# Edits to a minibinder against a gammaproteobacterial acyl-CoA thioester hydrolase

The target was an acyl-CoA thioester hydrolase from Gammaproteobacteria.

Target sequence: MPFPFSDTVTVRYSDTDAQGHLYFANYLVFADEVAGAYMHQLGYTAMTPDTAPCYIFTVNINCDYLGECKAFDIVRVSVGYTRLGNTSAELGFEMANEADGETLVRGTITQVFVDKSSRKPCAIPECFRKAIMEEQPELAA

Starting minibinder: SRRLSPEELLERLLEARRNRDFDRIFLLLMENPEELKELYRRHPPELAARVRRRRVSATIFVAAPQGGELMAAAIRTRN

Backbone model:
Amino acid sequence: MPFPFSDTVTVRYSDTDAQGHLYFANYLVFADEVAGAYMHQLGYTAMTPDTAPCYIFTVNINCDYLGECKAFDIVRVSVGYTRLGNTSAELGFEMANEADGETLVRGTITQVFVDKSSRKPCAIPECFRKAIMEEQPELAA
Amino acid sequence: SRRLSPEELLERLLEARRNRDFDRIFLLLMENPEELKELYRRHPPELAARVRRRRVSATIFVAAPQGGELMAAAIRTRN
Repeated sequence: MPFPFSDTVTVRYSDTDAQGHLYFANYLVFADEVAGAYMHQLGYTAMTPDTAPCYIFTVNINCDYLGECKAFDIVRVSVGYTRLGNTSAELGFEMANEADGETLVRGTITQVFVDKSSRKPCAIPECFRKAIMEEQPELAA
Repeated sequence: SRRLSPEELLERLLEARRNRDFDRIFLLLMENPEELKELYRRHPPELAARVRRRRVSATIFVAAPQGGELMAAAIRTRN
């Protein structure tokens, strides 16, 4: 499997634009939601700052828009880390229409880990780095 | 004032990205929140009209907690 984690999201009517196509920003919301689910599985709770070892900020998203989908389509969102730096990480994502396998988007989310006290970039917490590398041993280097 | 224009902010963000200086991207975003809002107000992401076209690529700069409301609100408000 090219990415270690995937989930499906059904496109709701409220997710679409006036022409009935999934609105561009909601692809990014789907990516962020499934990335959060993967991070939660790895033991990190980004939505609960009091329990997380640091803040994790998304600072940049790059996305190639390759296809379209409509309300009630099922979108398979696949995510995985593609790079671990000292204070930053890159998470890759790809989305496909579940019905026919058509690739809809592919891209990256860049994360920066931020110390809660200083509010400056800090090293990826070792427990989280270890959890990622256990799930994705190809990132060890 | 040493405030960057929205266009100067974008130029510096793109330079930092080219240099893979992600710490600097975070700091630029946190130091210039109003300029980032103005940048997206002046230049809304062209993504909604472009999603129907073949092969549209986009880069988006935000400073939002992973999975947080700020990320979703910034994207959905059509800055």

All structures and outcomes described here were computed, not measured, and real binding may differ.

## Arg17 to Gln, Arg20 to Tyr, Arg52 to Gln and Ser57 to Ile

The first step made these four edits to the binder, and the predicted outcome was a decline in binding. Binder Gln17 kept arginine's hydrogen bond to target Asn60 but lost that to Asn62, while Ile57 replaced serine's hydrogen bond to target Asp64 with nonpolar contact. Tyr20 removed a positive charge near target Arg83, and position 52 made no lasting contact either way. The lost hydrogen bonds may have outweighed the relieved repulsion, and the starting design remained the parent sequence.

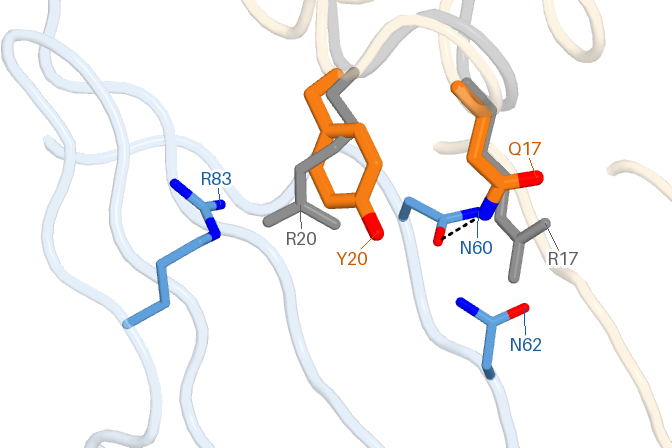
Arg17 to Gln and Arg20 to Tyr near target Asn60, Asn62 and Arg83, with old side chains gray, new ones orange and target residues blue. The close-ups each come from a single predicted structure, whose polar contacts are dashed; only those that persist from model to model count as bonds in the text.

## Ala48 to Gln and Ala64 to Ser

After these two edits, the binder was predicted to bind more tightly. In its third helix, Ala48 had made no stable contact, whereas Gln48 lay against target Asp17 and Tyr23 and hydrogen-bonded to Asp17 and the backbone of Leu22 and Phe24. Binder Ser64 simply preserved a backbone bond with target Thr58. The glutamine, whose amide both donates and accepts hydrogen bonds, was the likelier contributor, though it was not tested alone. Both edits entered the parent sequence.

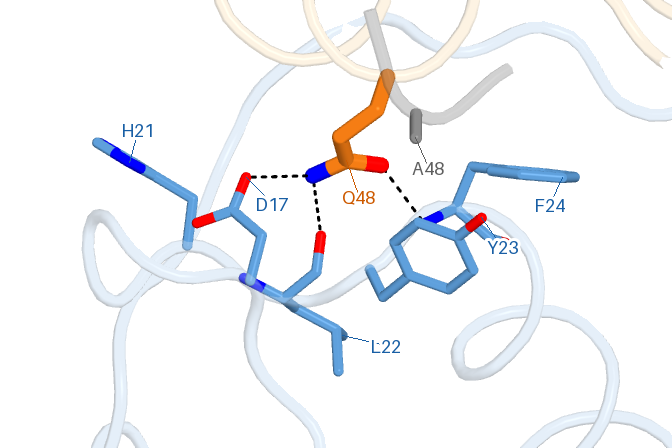
Ala48 to Gln, with target Asp17, His21, Leu22, Tyr23 and Phe24.

## Ser64 to Val

With Ser64 changed to Val, the computed affinity rose above that of the parent sequence. This binder loop residue kept its backbone bond with target Thr58 and gained nothing new, so the contacts did not explain the result. A β-branched side chain may have favored the extended backbone needed alongside the target strand. Val64 was carried forward.

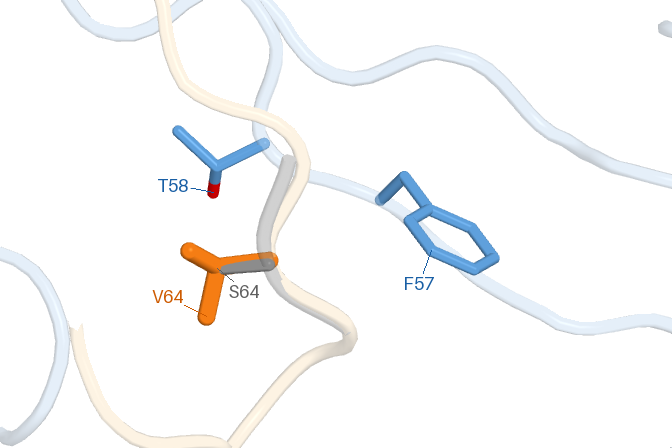
Ser64 to Val, with target Phe57 and Thr58.

## Arg17 to Lys, Phe22 to Tyr, Pro44 to Gly and Val51 to Ile

Modelling these four edits suggested better binding. Binder Lys17 hydrogen-bonded to target Asn60 and Asn62, where the parent sequence's arginine had reached only Asn60. Tyr22 rested on target Ser88 and Thr110 as phenylalanine had, and Ile51 retained valine's contacts with target Phe24 and Tyr65. Gly44 only grazed target Tyr23 and Phe24, but binder Tyr40 and Ile60 now met Phe24. Fuller burial of that ring may have helped, although no single edit could be credited. All four were retained.

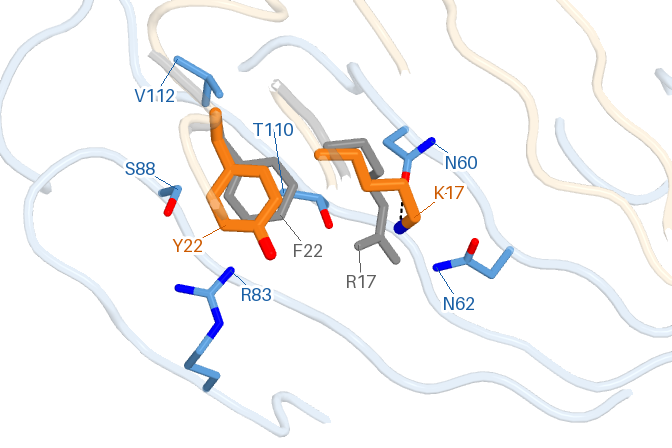
Phe22 to Tyr and Arg17 to Lys, with target Asn60, Asn62, Arg83, Ser88, Thr110 and Val112.

## Pro65 to Ala

Compared with the parent sequence, Pro65 to Ala produced looser predicted binding. Both residues touched target Phe57, but nearby binder Gly67 lost its backbone hydrogen bond to target Asp32. Proline's ring restricts the backbone and may have held this loop in a suitable shape, so the parent sequence kept it.

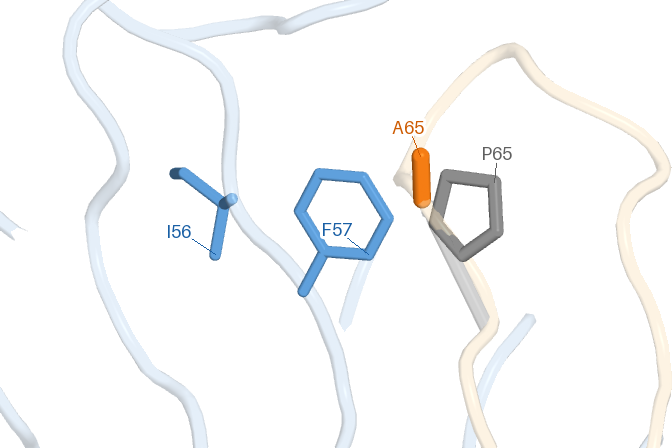
Pro65 to Ala, with target Ile56 and Phe57.

## Tyr22 to Gly and Gln48 to Arg

After this pair of edits, the model showed a large loss in affinity. Without a side chain, binder Gly22 scarcely reached the target surface near Ser88, and glycine also tends to destabilize helices. Arg48 lay against target Tyr23 and Phe24 but formed none of glutamine's hydrogen bonds. Either edit could have been responsible, and neither was kept.

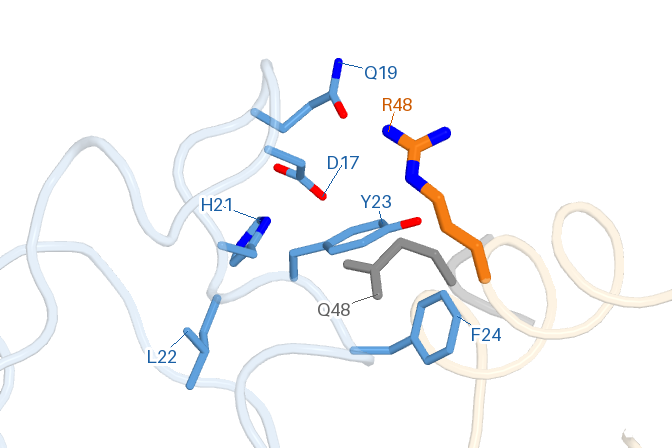
Gln48 to Arg, with target Asp17, Gln19, His21, Leu22, Tyr23 and Phe24.

## Lys17 to Arg, Tyr22 to Gln, Leu27 to Ile and Val62 to Tyr

Four edits were made together, and the expected outcome was weaker binding. Binder Arg17 bonded to target Asn62 but not Asn60, Gln22 still touched target Ser88 and Thr110, and Ile27 lost a marginal contact with target Pro121. The bulkier Tyr62 kept its backbone bond to target Val59 but shifted its side-chain contact from Val59 to Ile61. Several small losses may have accumulated, and the set was discarded.

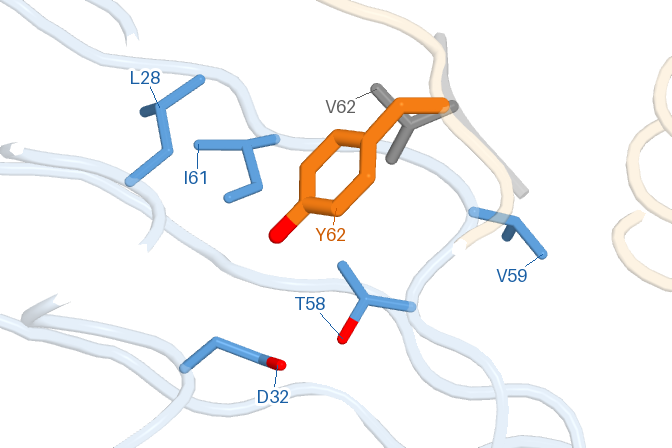
Val62 to Tyr, with target Leu28, Asp32, Thr58, Val59 and Ile61.

## Val64 to Ile

After Val64 to Ile, the binder was predicted to bind about as before. Isoleucine kept the backbone bond with target Thr58, and its extra carbon found no partner. This fitted the idea that β-branching mattered here more than side-chain contact. Valine stayed in the parent sequence.

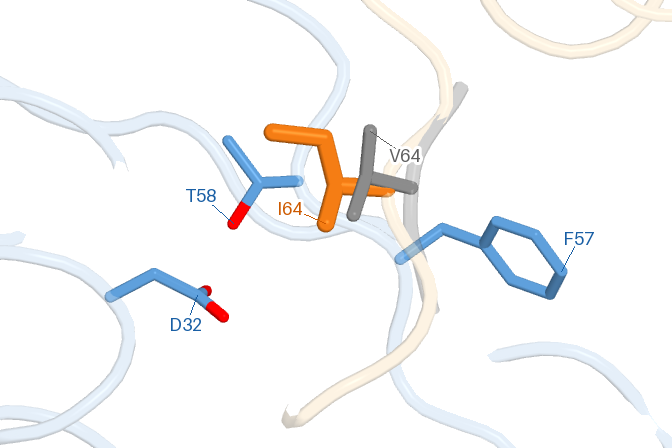
Val64 to Ile, with target Asp32, Phe57 and Thr58.

## Asp23 to Thr

With Asp23 changed to Thr in the binder's second helix, the modelled affinity was neither appreciably raised nor lowered. Threonine still touched target Pro121 but lost aspartate's hydrogen bond to Thr87. That bond was perhaps worth little, or was offset by a new one between binder Arg52 and target His21. The edit was not adopted.

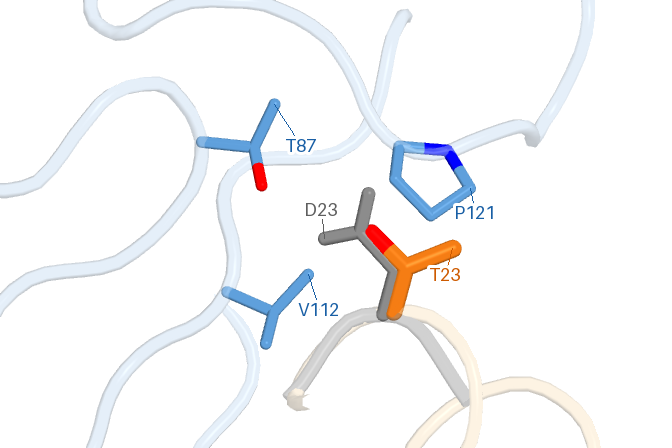
Asp23 to Thr, with target Thr87, Val112 and Pro121.

## Ile75 to Arg

Modelling Ile75 to Arg suggested much poorer binding. Ile75, in the binder's second strand, had rested against target Phe24. Arginine instead touched target Val29 and formed salt bridges with Asp15 and Glu33, while approaching the like-charged Arg12. Binder Ile60 also left Phe24. The new ion pairs apparently did not repay the repulsion and lost hydrophobic contact, and the edit was dropped.

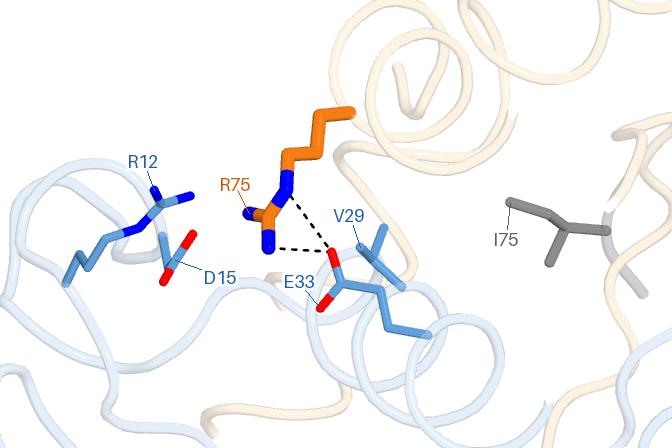
Ile75 to Arg, with the old binder laid onto the new pose beside target Arg12, Asp15, Val29 and Glu33.

## Gly44 to Met and Val56 to Asn

Relative to the parent sequence, these two edits produced far looser computed binding. Binder Met44 settled against target Phe24, but binder Tyr40 lost that ring and Gln48 lost its bonds to the backbone of target Leu22 and Phe24. Asn56 kept the strand pairing with target Tyr65 without valine's side-chain contact. Methionine may have crowded its helical neighbors, or asparagine, a poor strand former, may have weakened the strand. Neither was retained.

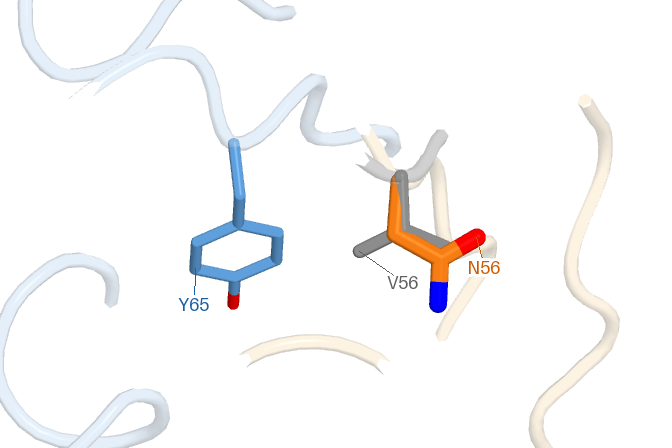
Val56 to Asn, with target Tyr65.

## Phe26 to Val and Gln48 to Trp

After these edits, the binder showed a predicted loss in affinity. Its Val26 still met the hydrophobic target patch of Phe57, Val59, Val112 and Val114, but fell short of Pro121, which phenylalanine had reached. Trp48 spread over target His21 to Phe24 and hydrogen-bonded to Asp17, yet lacked glutamine's bonds to the target backbone. Broader contact seemingly could not compensate for these losses, and the parent sequence stood.

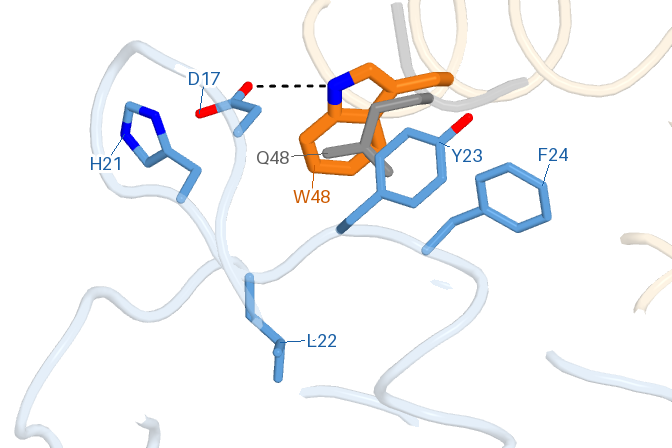
Gln48 to Trp, with target Asp17, His21, Leu22, Tyr23 and Phe24.

## Pro65 to Asp

Binder Pro65 was changed to Asp, and the predicted result was a decline in binding. As with alanine, contact with target Phe57 survived while binder Gly67 lost its bond to target Asp32. Similar results from such different side chains pointed to the loss of proline's rigidity more than to the added charge. Proline was kept.

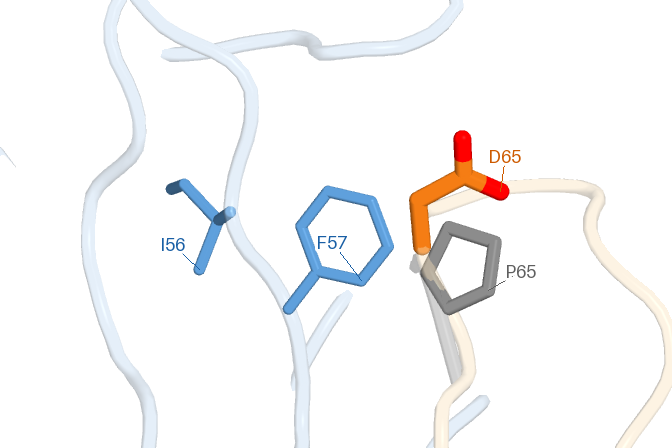
Pro65 to Asp, with target Ile56 and Phe57.

## Val62 to Leu

After Val62 to Leu, the binder was expected to bind much as before. Leucine preserved valine's contacts with target Thr58 and Val59, including the backbone bond, and extended to Asn60 and Ile61. The position thus seemed to tolerate a larger aliphatic residue without rewarding it, and the parent sequence was unchanged.

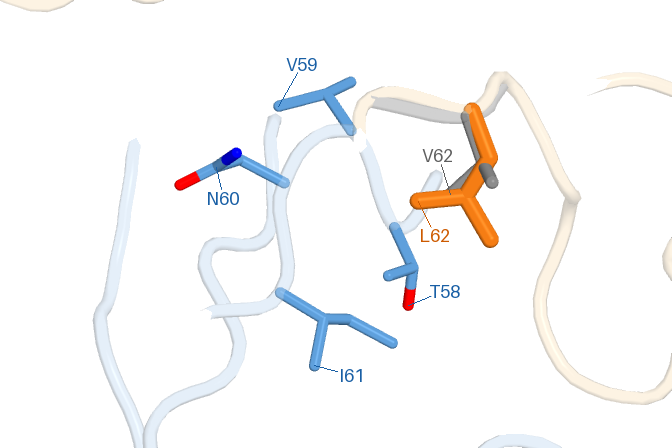
Val62 to Leu, with target Thr58, Val59, Asn60 and Ile61.

## Gln48 to Ala, Ile51 to Arg, Arg52 to Ser and Val56 to Ala

With these four edits, the computed affinity fell far below that of the parent sequence. Binder positions 48, 51 and 52 all lost steady contact. Gone were Gln48's hydrogen bonds, Ile51's contacts with target Phe24 and Tyr65, and Arg52's salt bridge to target Asp17 and hydrogen bond to Gln19. Ala56 still paired with and touched target Tyr65, so disengagement of the third helix was the likelier cause. The edits were rejected.

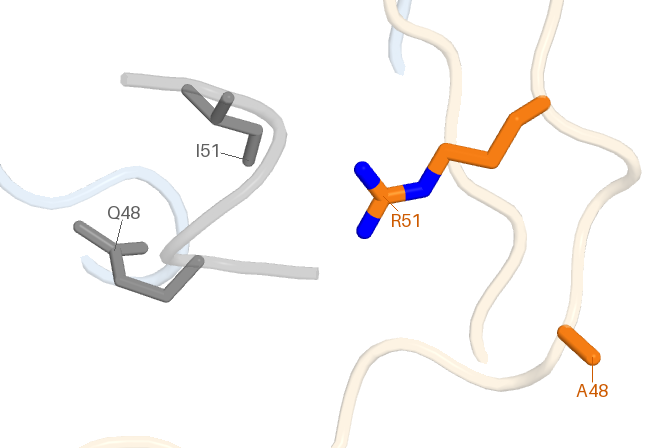
Gln48 to Ala and Ile51 to Arg, with the old binder laid onto the new pose and no target residue close enough to draw.

## Arg52 to Ile and Ala58 to Met

Modelling this pair suggested substantially poorer binding. Binder Ile52 only brushed target Asp17 and Glu68, without arginine's salt bridge or hydrogen bond. Met58 kept its backbone pairing with target Cys63 and reached Phe24 and Tyr65, while binder Tyr40 and Ile60 lost Phe24. Either the missing charge or crowding by methionine could have been at fault, and neither edit was carried forward.

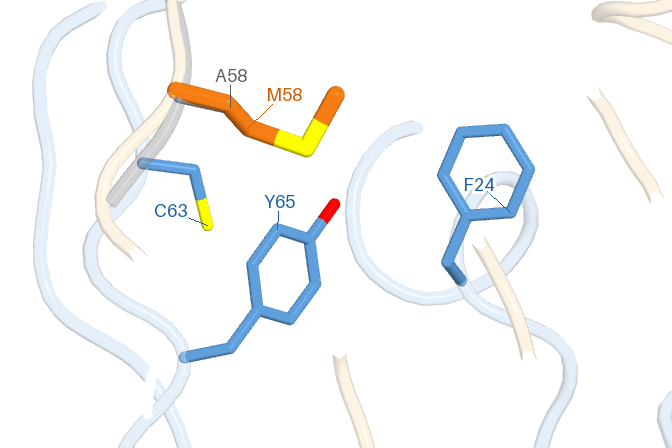
Ala58 to Met, with target Phe24, Cys63 and Tyr65.

## Ser57 to Pro

Compared with the parent sequence, Ser57 to Pro produced looser modelled binding. Serine, in the binder's first strand, had hydrogen-bonded to target Asp64, whereas proline only skimmed Cys63 and Asp64. Proline has no hydroxyl to donate that bond and also fits poorly within strands. Serine was retained.

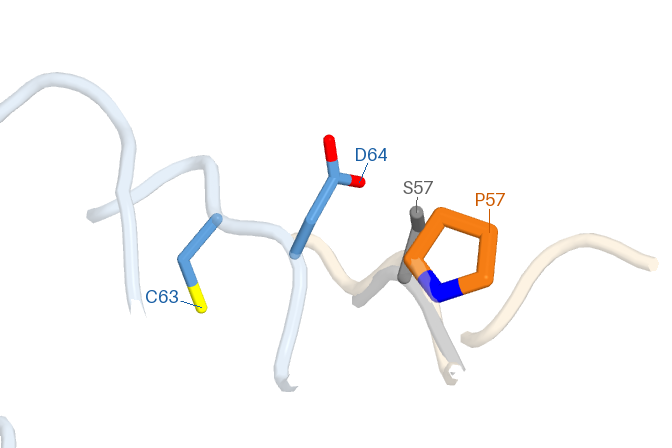
Ser57 to Pro, with target Cys63 and Asp64.

## The final design and what the target favored

The best design came from the fourth step and was predicted to bind far better than the start, with a confidently modelled interface. It carried Arg17 to Lys, Phe22 to Tyr, Pro44 to Gly, Ala48 to Gln, Val51 to Ile and Ala64 to Val.

Final sequence: SRRLSPEELLERLLEAKRNRDYDRIFLLLMENPEELKELYRRHGPELQARIRRRRVSATIFVAVPQGGELMAAAIRTRN

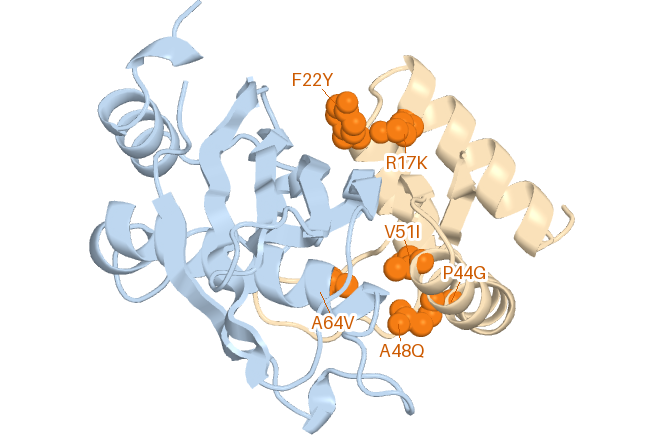
The final complex, with the target pale blue, the binder pale orange and side chains that differ from the start shown as orange spheres.

The predictions favored a binder whose residues 56 to 66 paired, backbone to backbone, along the target segment from Ile56 to Tyr65. Within that binder stretch, they favored Ser57 facing target Asp64, an aliphatic residue at 62, a β-branched one at 64 and proline at 65.

Target Phe24 was best served by hydrophobic cover from binder Tyr40, Leu47, Ile51, Ile60 and Ile75. The adjacent polar target loop suited binder Gln48 and Arg52, which engaged its Asp17 and neighboring groups. On the other side, the favored designs placed aromatics at binder positions 22 and 26, against target Ser88 and Thr110 and the hydrophobic patch around Phe57, with Lys17 bridging target Asn60 and Asn62. Several of these preferences rested only on combined edits.

The predictions disfavored arginine at binder position 75, proline at 57 and replacing Pro65. More tentatively, they argued against methionine at 44 or 58 and against removing the polar side chains at 48 and 52, even where the edited binder gained new contacts.